User: The target is a bacterial DUF305 domain-containing protein.

Target sequence: MKKILPITTLLAATLSFSAFANSDHSMHTSPATTNEMQKELIQSMDKMHSDMAKSMDEQNADIAFAEGMIAHHLGAIEMAKIELKYGTDPEMRKLAEQIIDAQDPEIKQMQQWLEKNKDKK

Starting minibinder sequence: SEVERALRGFIDYARRLAERFPGRPGEAVLKMLRPDLELLASFAPPEEAEKYRRAYEEILEEVEREANS

Folding the sequences together gives this model.
């Protein structure tokens, strides 16, 4: 059985968010589309952080970590999908696809670990 | 506003994280999550953005003190 992914994977996901955020601001040429994209990003991030906060209610530190990291990874995927919905830059769109592909296996790994370890206290 | 609600939610999360993981682990995660703050703050008016940046820095400073003590 594989262990939970290391902190470096979390760091990569967080840095990817920063890169997407910076590129989104360069789209000032279409204010109406930018407002819709900004709204979706704000809502997605709010939900992501809310879900991460729920993991802090867990008494077991490993479960809290796994649940929090799943929530952050799911949020990263949602933000990547928003880039594919609104973004036009080929390099950023390709990065968004790569983020989705990389995060799915990590989420599955943590979900499988949780399934086996859900009853730990 | 919507962005202010999201900023409050993020700060609430950061506080709980700092309490749960004091010292170097909390410091590491909070520093890693700074881009999340900056993205949300970029959608807020400057005064509002600065208010939440300052709140976040206070949380980080407290965790940094714990990591160095």
């Amino acid at each position: 059985m594989k262990k939970i992914l290391p902190i470096t994977t979390l760091l990569a996901a967080t840095l990817s968010f920063s890169a997407f955020a910076n590129s989104d601001h360069s789209m000032h040429t279409s204010p109406a589309t930018t407002n819709e994209m900004q709204k979706e990003l704000i809502q997605s991030m709010d939900k992501m952080h809310s879900d991460m906060a729920k993991s802090m209610d867990e008494q077991n530190a490993d479960i809290a970590f796994a649940e929090g990291m799943i929530a952050h990874h799911l949020g990263a995927i949602e933000m990547a999908k928003i880039e594919l919905k609104y973004g036009t830059d080929p390099e950023m769109r390709k990065l968004a696809e790569q983020i989705i592909d990389a995060q799915d296996p990590e989420i599955k790994q943590m979900q499988q670990w949780l399934e086996k370890n859900k009853d730990k206290k | 506003s919507e962005v202010e609600r999201a900023l409050r939610g993020f700060i609430d999360y950061a506080r709980r994280l700092a309490e749960r993981f004091p010292g170097r682990p909390g410091e590491a995660v909070l520093k890693m999550l700074r881009p999340d703050l900056e993205l949300l703050a970029s959608f807020a008016p400057p005064e509002e953005a600065e208010k939440y940046r300052r709140a976040y820095e206070e949380i980080l400073e407290e965790v940094e003190r714990e990591a160095n003590s």

Reply: All structures and binding changes here are computed predictions, unconfirmed by measurement.

User: What does L17V+F43S do to the binder?

Reply: It is expected to reduce affinity. Binder Leu17 grazes target Met56, while Phe43 rests against target Gln38, Leu41 and Ile42. The mutant has no reliable bound structure, but small, polar serine probably leaves that patch uncovered.

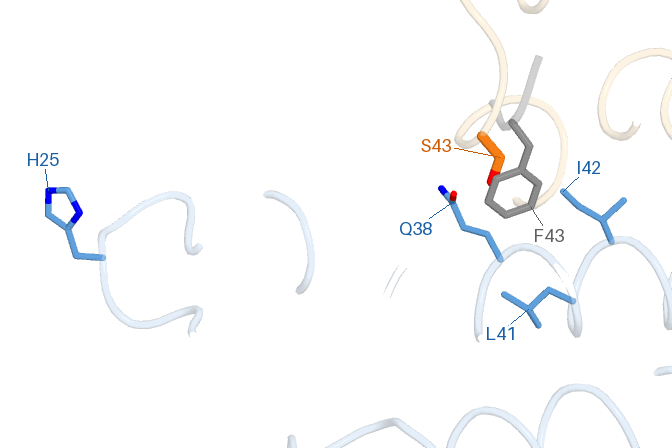
F43S near target Gln38, Leu41 and Ile42, with the old side chain gray, the new one orange and target residues blue. Only one of the repeated predictions is pictured each time, with dashes for its possible hydrogen bonds; the description keeps to bonds found in a majority of the models.

User: What about L40H?

Reply: This mutant is predicted to bind far worse. Binder Leu40 lies against target Met45. Histidine's placement is uncertain, but its polar ring likely suits that greasy contact poorly.

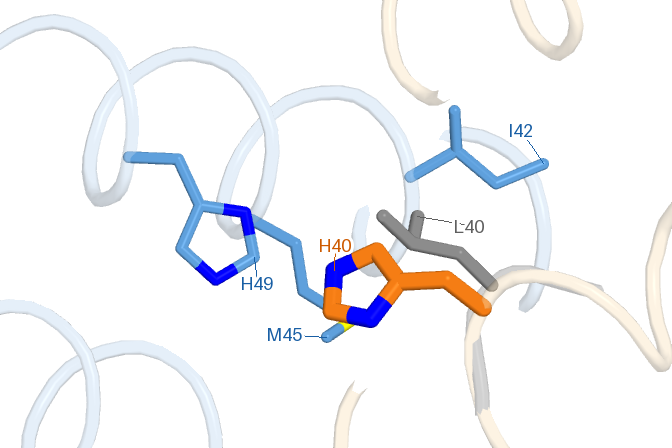
L40H overlaid on the baseline pose, near target Ile42, Met45 and His49.

User: And F10N+L40Y?

Reply: Predicted affinity falls. Binder Phe10 meets target His49, and Leu40 meets target Met45. The new contacts are unclear; losing one ring or having to accommodate another could be responsible.

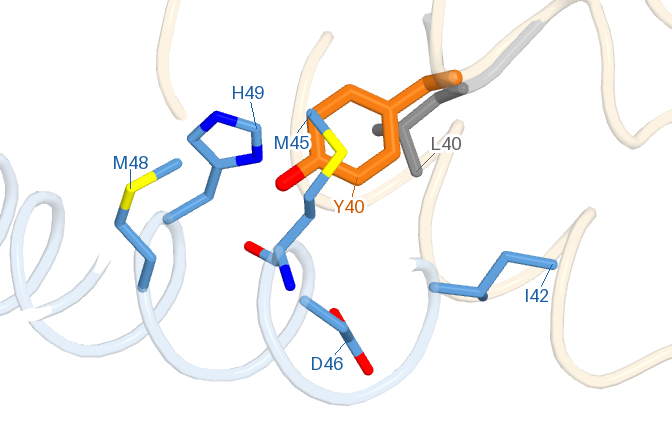
L40Y overlaid on the baseline pose, near target Ile42, Met45 and His49.

User: How does L39W fare?

Reply: It is predicted to bind worse. Binder Leu39 fits against target Ala21 and Met45. Tryptophan may be too bulky there, though no dependable structure shows this.

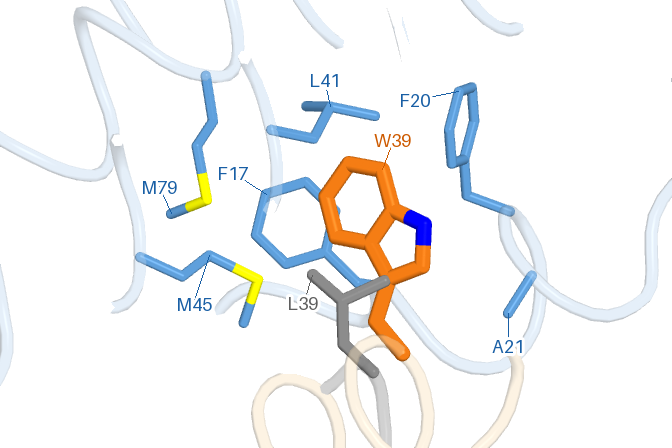
L39W among target Phe17, Ala21, Leu41 and Met45.

User: What happens with Y13H+L40Y?

Reply: The pair is expected to reduce affinity sharply. Binder Tyr13 covers target Met52, Ala53 and Met56. The new arrangement is unresolved, but histidine may cover them less well, while tyrosine at 40 may crowd target Met45.

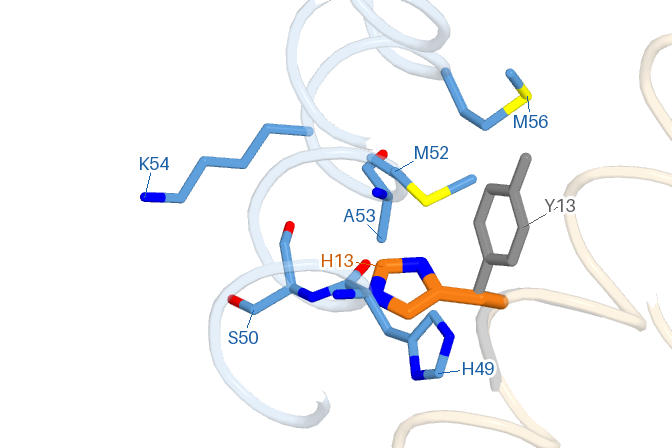
Y13H overlaid on the baseline pose, near target Met52, Ala53 and Met56.

User: And Y13I+R16M+L17Q?

Reply: Much worse binding is predicted. All three original residues reach target Met56, and binder Arg16 also bonds to target Asp57 and the Ala53 backbone. The mutant cannot be placed reliably. Methionine cannot form arginine's salt bridge, although any of these mutations could contribute.

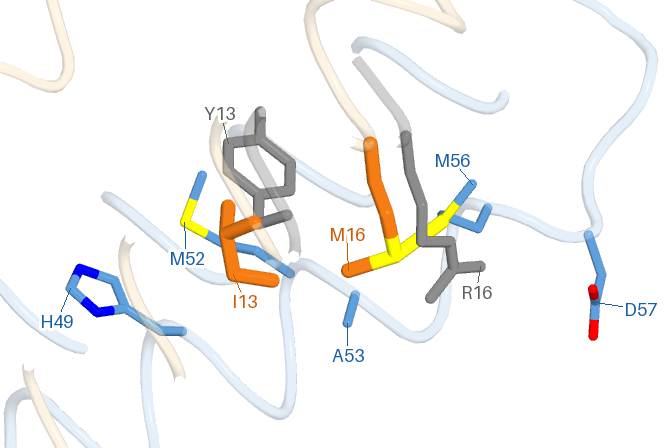
Y13I+R16M beside target Met52, Ala53, Met56 and Asp57.

User: What about F43S alone?

Reply: It is expected to reduce affinity greatly. Serine's contacts are uncertain, but this isolates binder Phe43 and suggests that its packing against target Gln38, Leu41 and Ile42 matters. L17V may have softened the earlier loss.

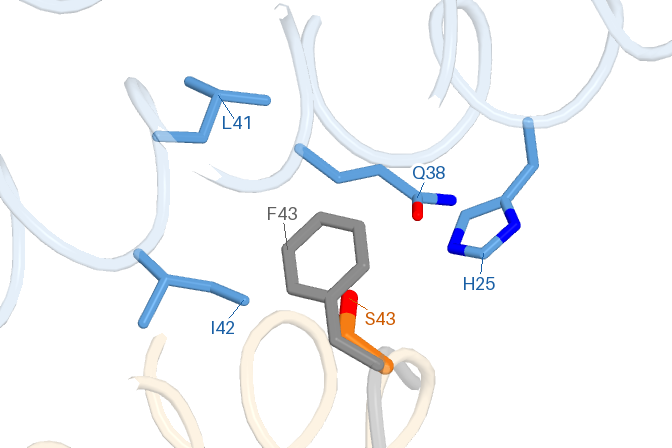
F43S overlaid on the baseline pose, near target Gln38, Leu41 and Ile42.

User: How about D36P+L40F+F43W?

Reply: This mutant is predicted to bind far worse, with no settled pose. Binder Asp36 hydrogen-bonds to target His49 and His72. Proline lacks that carboxylate and may bend the second helix, while the larger rings may crowd target Ile42 and Met45.

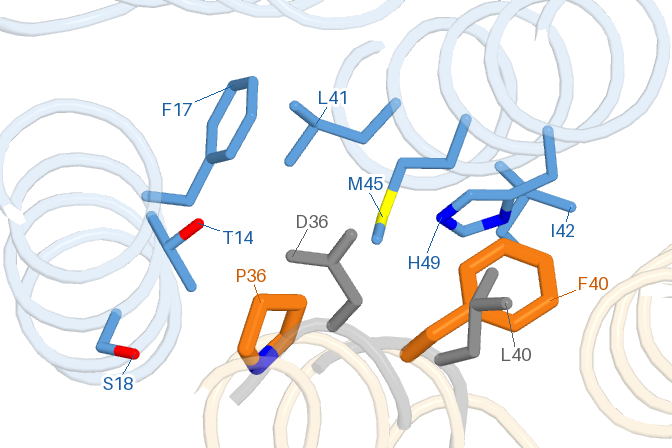
D36P+L40F overlaid on the baseline pose, near target Ile42, Met45 and His49.

User: And E2L+L40I+F43L?

Reply: Expected affinity drops steeply. Binder Glu2 hydrogen-bonds to target Gln43, which leucine's side chain cannot do. The other mutations stay hydrophobic but may fit differently around target Ile42 and Met45. Without a trustworthy structure, the cause stays open.

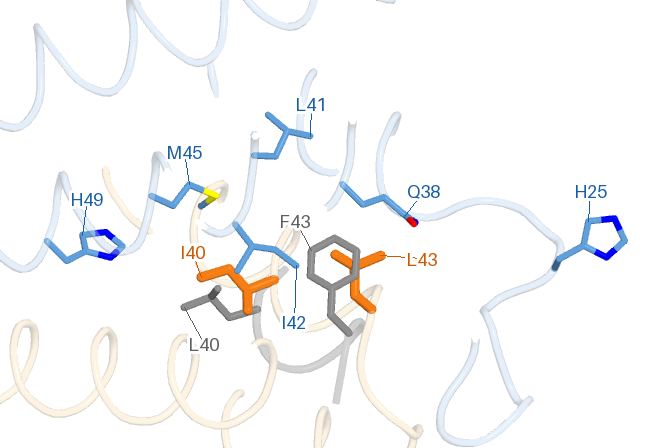
L40I+F43L near target Gln38, Leu41, Ile42 and Met45.

User: What does F10K+M32S+P35H do?

Reply: It is predicted to bind much worse. Binder Phe10 touches target His49, Met32 touches target Leu10, Leu11 and Thr14, and Pro35 touches target Thr14 and Ser18. The replacements cannot be positioned confidently, but all are more polar and plausibly sacrifice nonpolar packing.

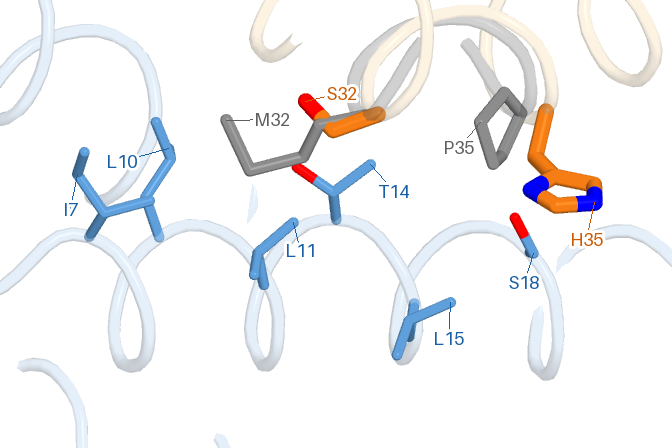
M32S+P35H overlaid on the baseline pose, near target Leu10, Leu11, Thr14 and Ser18.

User: What about R16Y?

Reply: A large loss of affinity is expected. Wherever tyrosine settles, it lacks the positive charge that pairs binder Arg16 with target Asp57, which suggests that this salt bridge matters.

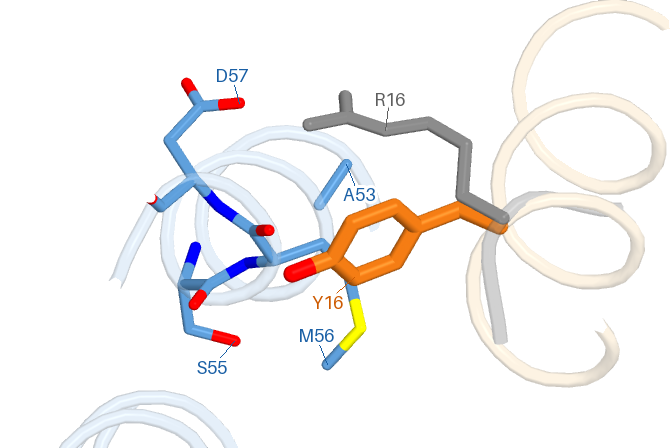
R16Y overlaid on the baseline pose, near target Ala53, Met56 and Asp57.

User: And F10P+R20K?

Reply: The pair is expected to enhance affinity and becomes the baseline. Binder Pro10 still touches target His49. Lys20 keeps arginine's packing against target Met56 and hydrogen-bonds to the backbone of target Met56 and Glu58, rather than Glu58 and Gln59. Binder Phe21 also gains target Ala61 and Ala64, and Met32 gains target His72, so a closer overall fit may be responsible.

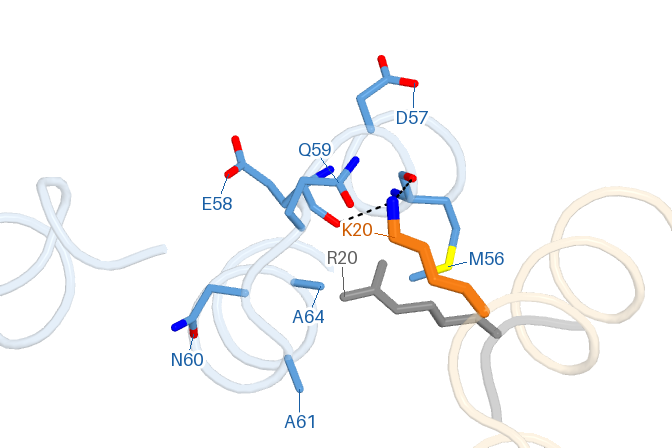
R20K beside target Met56, Glu58 and Gln59.

User: How does Y13L+L17V+V29Y fare?

Reply: It is predicted to bind better, and all three mutations join the baseline. Binder Val29 only brushes target Met69, whereas Tyr29 spreads across target Met52, Met56, Phe65 and Met69. Binder Leu13 keeps target Met52 and Ala53 but loses Met56, which binder Val17 still touches. Covering this methionine-rich patch plausibly helps, though no mutation is isolated.

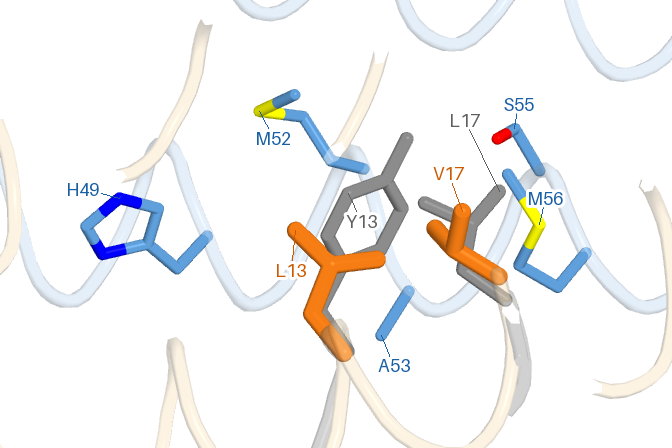
Y13L+L17V near target Met52, Ala53 and Met56.

User: What about A6I+D36Y?

Reply: Predicted binding is far worse. Binder Ala6 sits against target Asp46, and Asp36 bonds to target His49 and His72. The new geometry is uncertain, but the larger side chains may crowd the interface and disrupt those bonds.

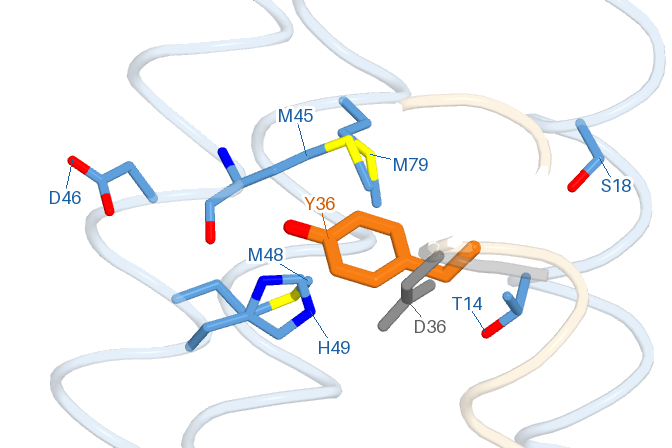
D36Y overlaid on the baseline pose, near target Met45, Met48 and His49.

User: And Y29E+F43A?

Reply: These mutations are expected to reduce affinity severely, and no reliable pose emerges. Glutamate would bring charge to the hydrophobic patch around target Phe65, while alanine would probably expose target Leu41 and Ile42.

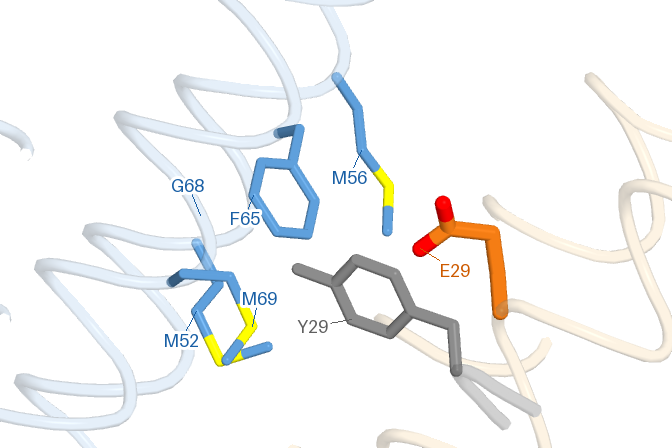
Y29E among target Met52, Met56, Phe65 and Met69.

User: What does A6R do?

Reply: It is predicted to bind far worse. Where binder Ala6 simply touches target Asp46, Arg6 forms a salt bridge with it and reaches target Ile42. However, binder Val3, Met32 and Leu39 lose target Ile42, Leu10 and Phe17, respectively. The long side chain seemingly costs more in packing than its charge repays.

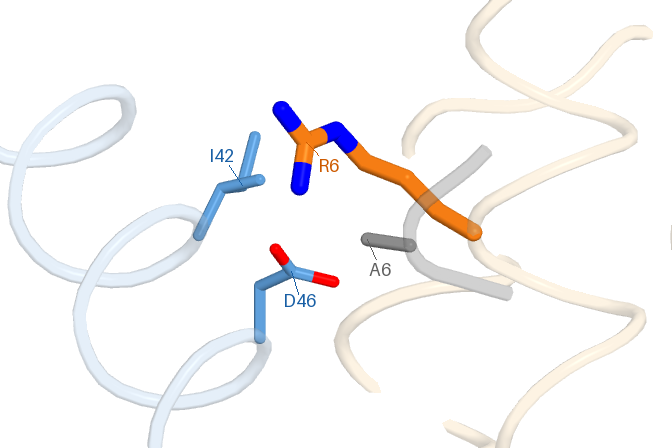
A6R beside target Ile42 and Asp46.

User: How about P10F?

Reply: Restoring phenylalanine is expected to enhance affinity, giving a new baseline. Both residues touch target His49, but phenylalanine probably suits the first helix better. Binder Asp36 gains packing against target His72, while Arg16 loses its backbone bond to target Ala53 and Leu33 loses target Met52. This hints that R20K drove the earlier gain, although the background differs.

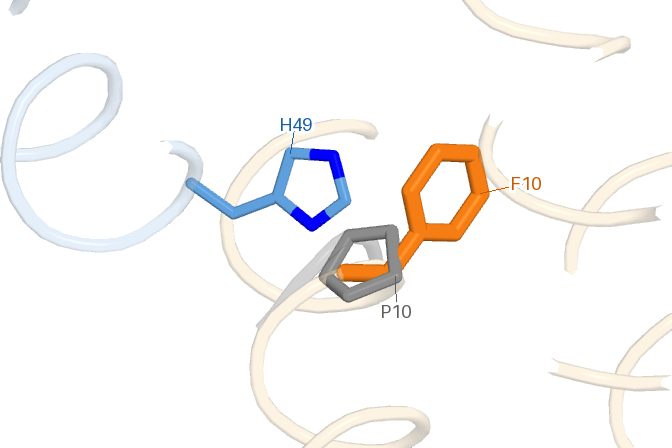
P10F beside target His49.

User: And L13Y+K20R?

Reply: Much worse binding is predicted. Binder Tyr13 trades target His49 for Met56, Arg20 lacks lysine's contact with target Ala64, and Tyr29 loses target Met52. The two tyrosines may compete for one patch, though K20R could also contribute.

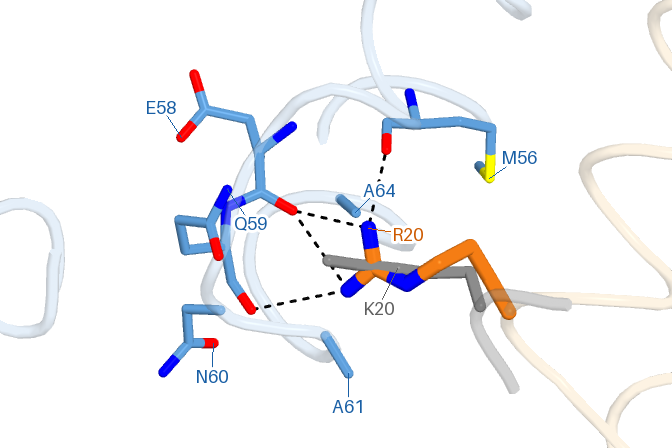
K20R near target Met56, Glu58, Gln59 and Ala64.

User: What happens with D36H+L40F?

Reply: The pair is expected to reduce affinity. Binder His36 keeps the hydrogen bond to target His49 and reaches Met48, but loses His72. Phe40 adds target His49, yet binder Val17, Tyr29 and Phe43 lose target Met56, Phe65 and Leu41, respectively. Extra bulk in the middle may loosen both ends.

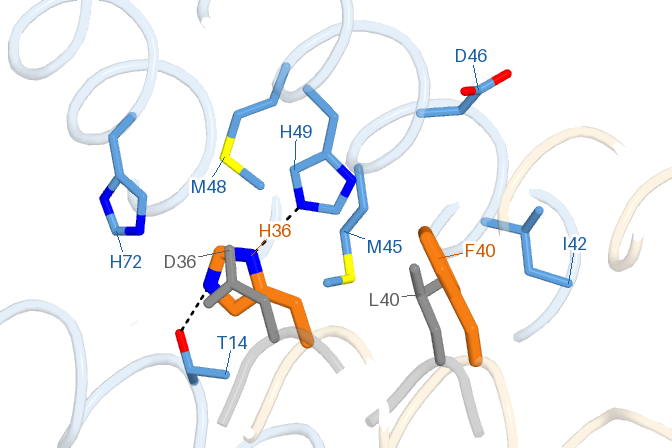
D36H+L40F near target Met45, Met48, His49 and His72.

User: Which design comes out best overall?

Reply: The one carrying Y13L+L17V+R20K+V29Y, which is predicted to bind far better than the start and has a confidently modelled interface.

Its sequence: SEVERALRGFIDLARRVAEKFPGRPGEAYLKMLRPDLELLASFAPPEEAEKYRRAYEEILEEVEREANS

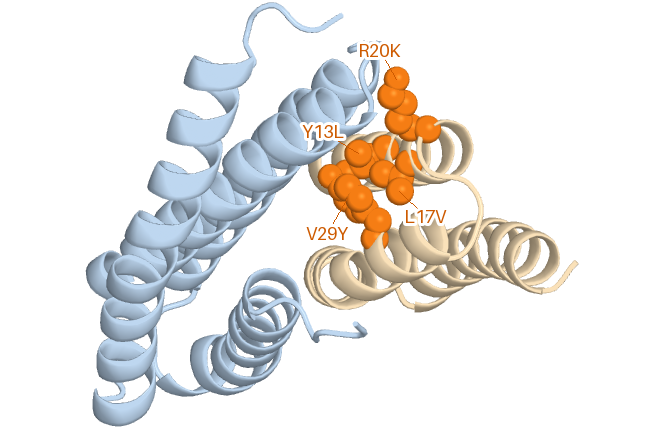
The final complex, with the target pale blue, the binder pale orange and side chains that differ from the start as orange spheres.

User: What does this target want from a binder?

Reply: The predictions favor hydrophobic packing secured by a few polar contacts. On the binder's second helix, that means aromatic Tyr29 over target Met52, Met56, Phe65 and Met69, leucines at 39 and 40 against target Met45, and Phe43 against target Leu41 and Ile42. On the first, they favor Phe10 against target His49 and, alongside Tyr29, compact Leu13 and Val17. Binder Phe21 extends this packing from the loop.

The preferred polar partners are binder Asp36 for target His49 and His72, Arg16 for target Asp57, and Lys20 for the backbone of target Glu58 and Gln59.

The predictions argue against arginine at binder position 6, proline at 10, losing the charge at 16, rings at 36, 39 or 40, and small residues at 43, although several of these preferences rest on combined mutations.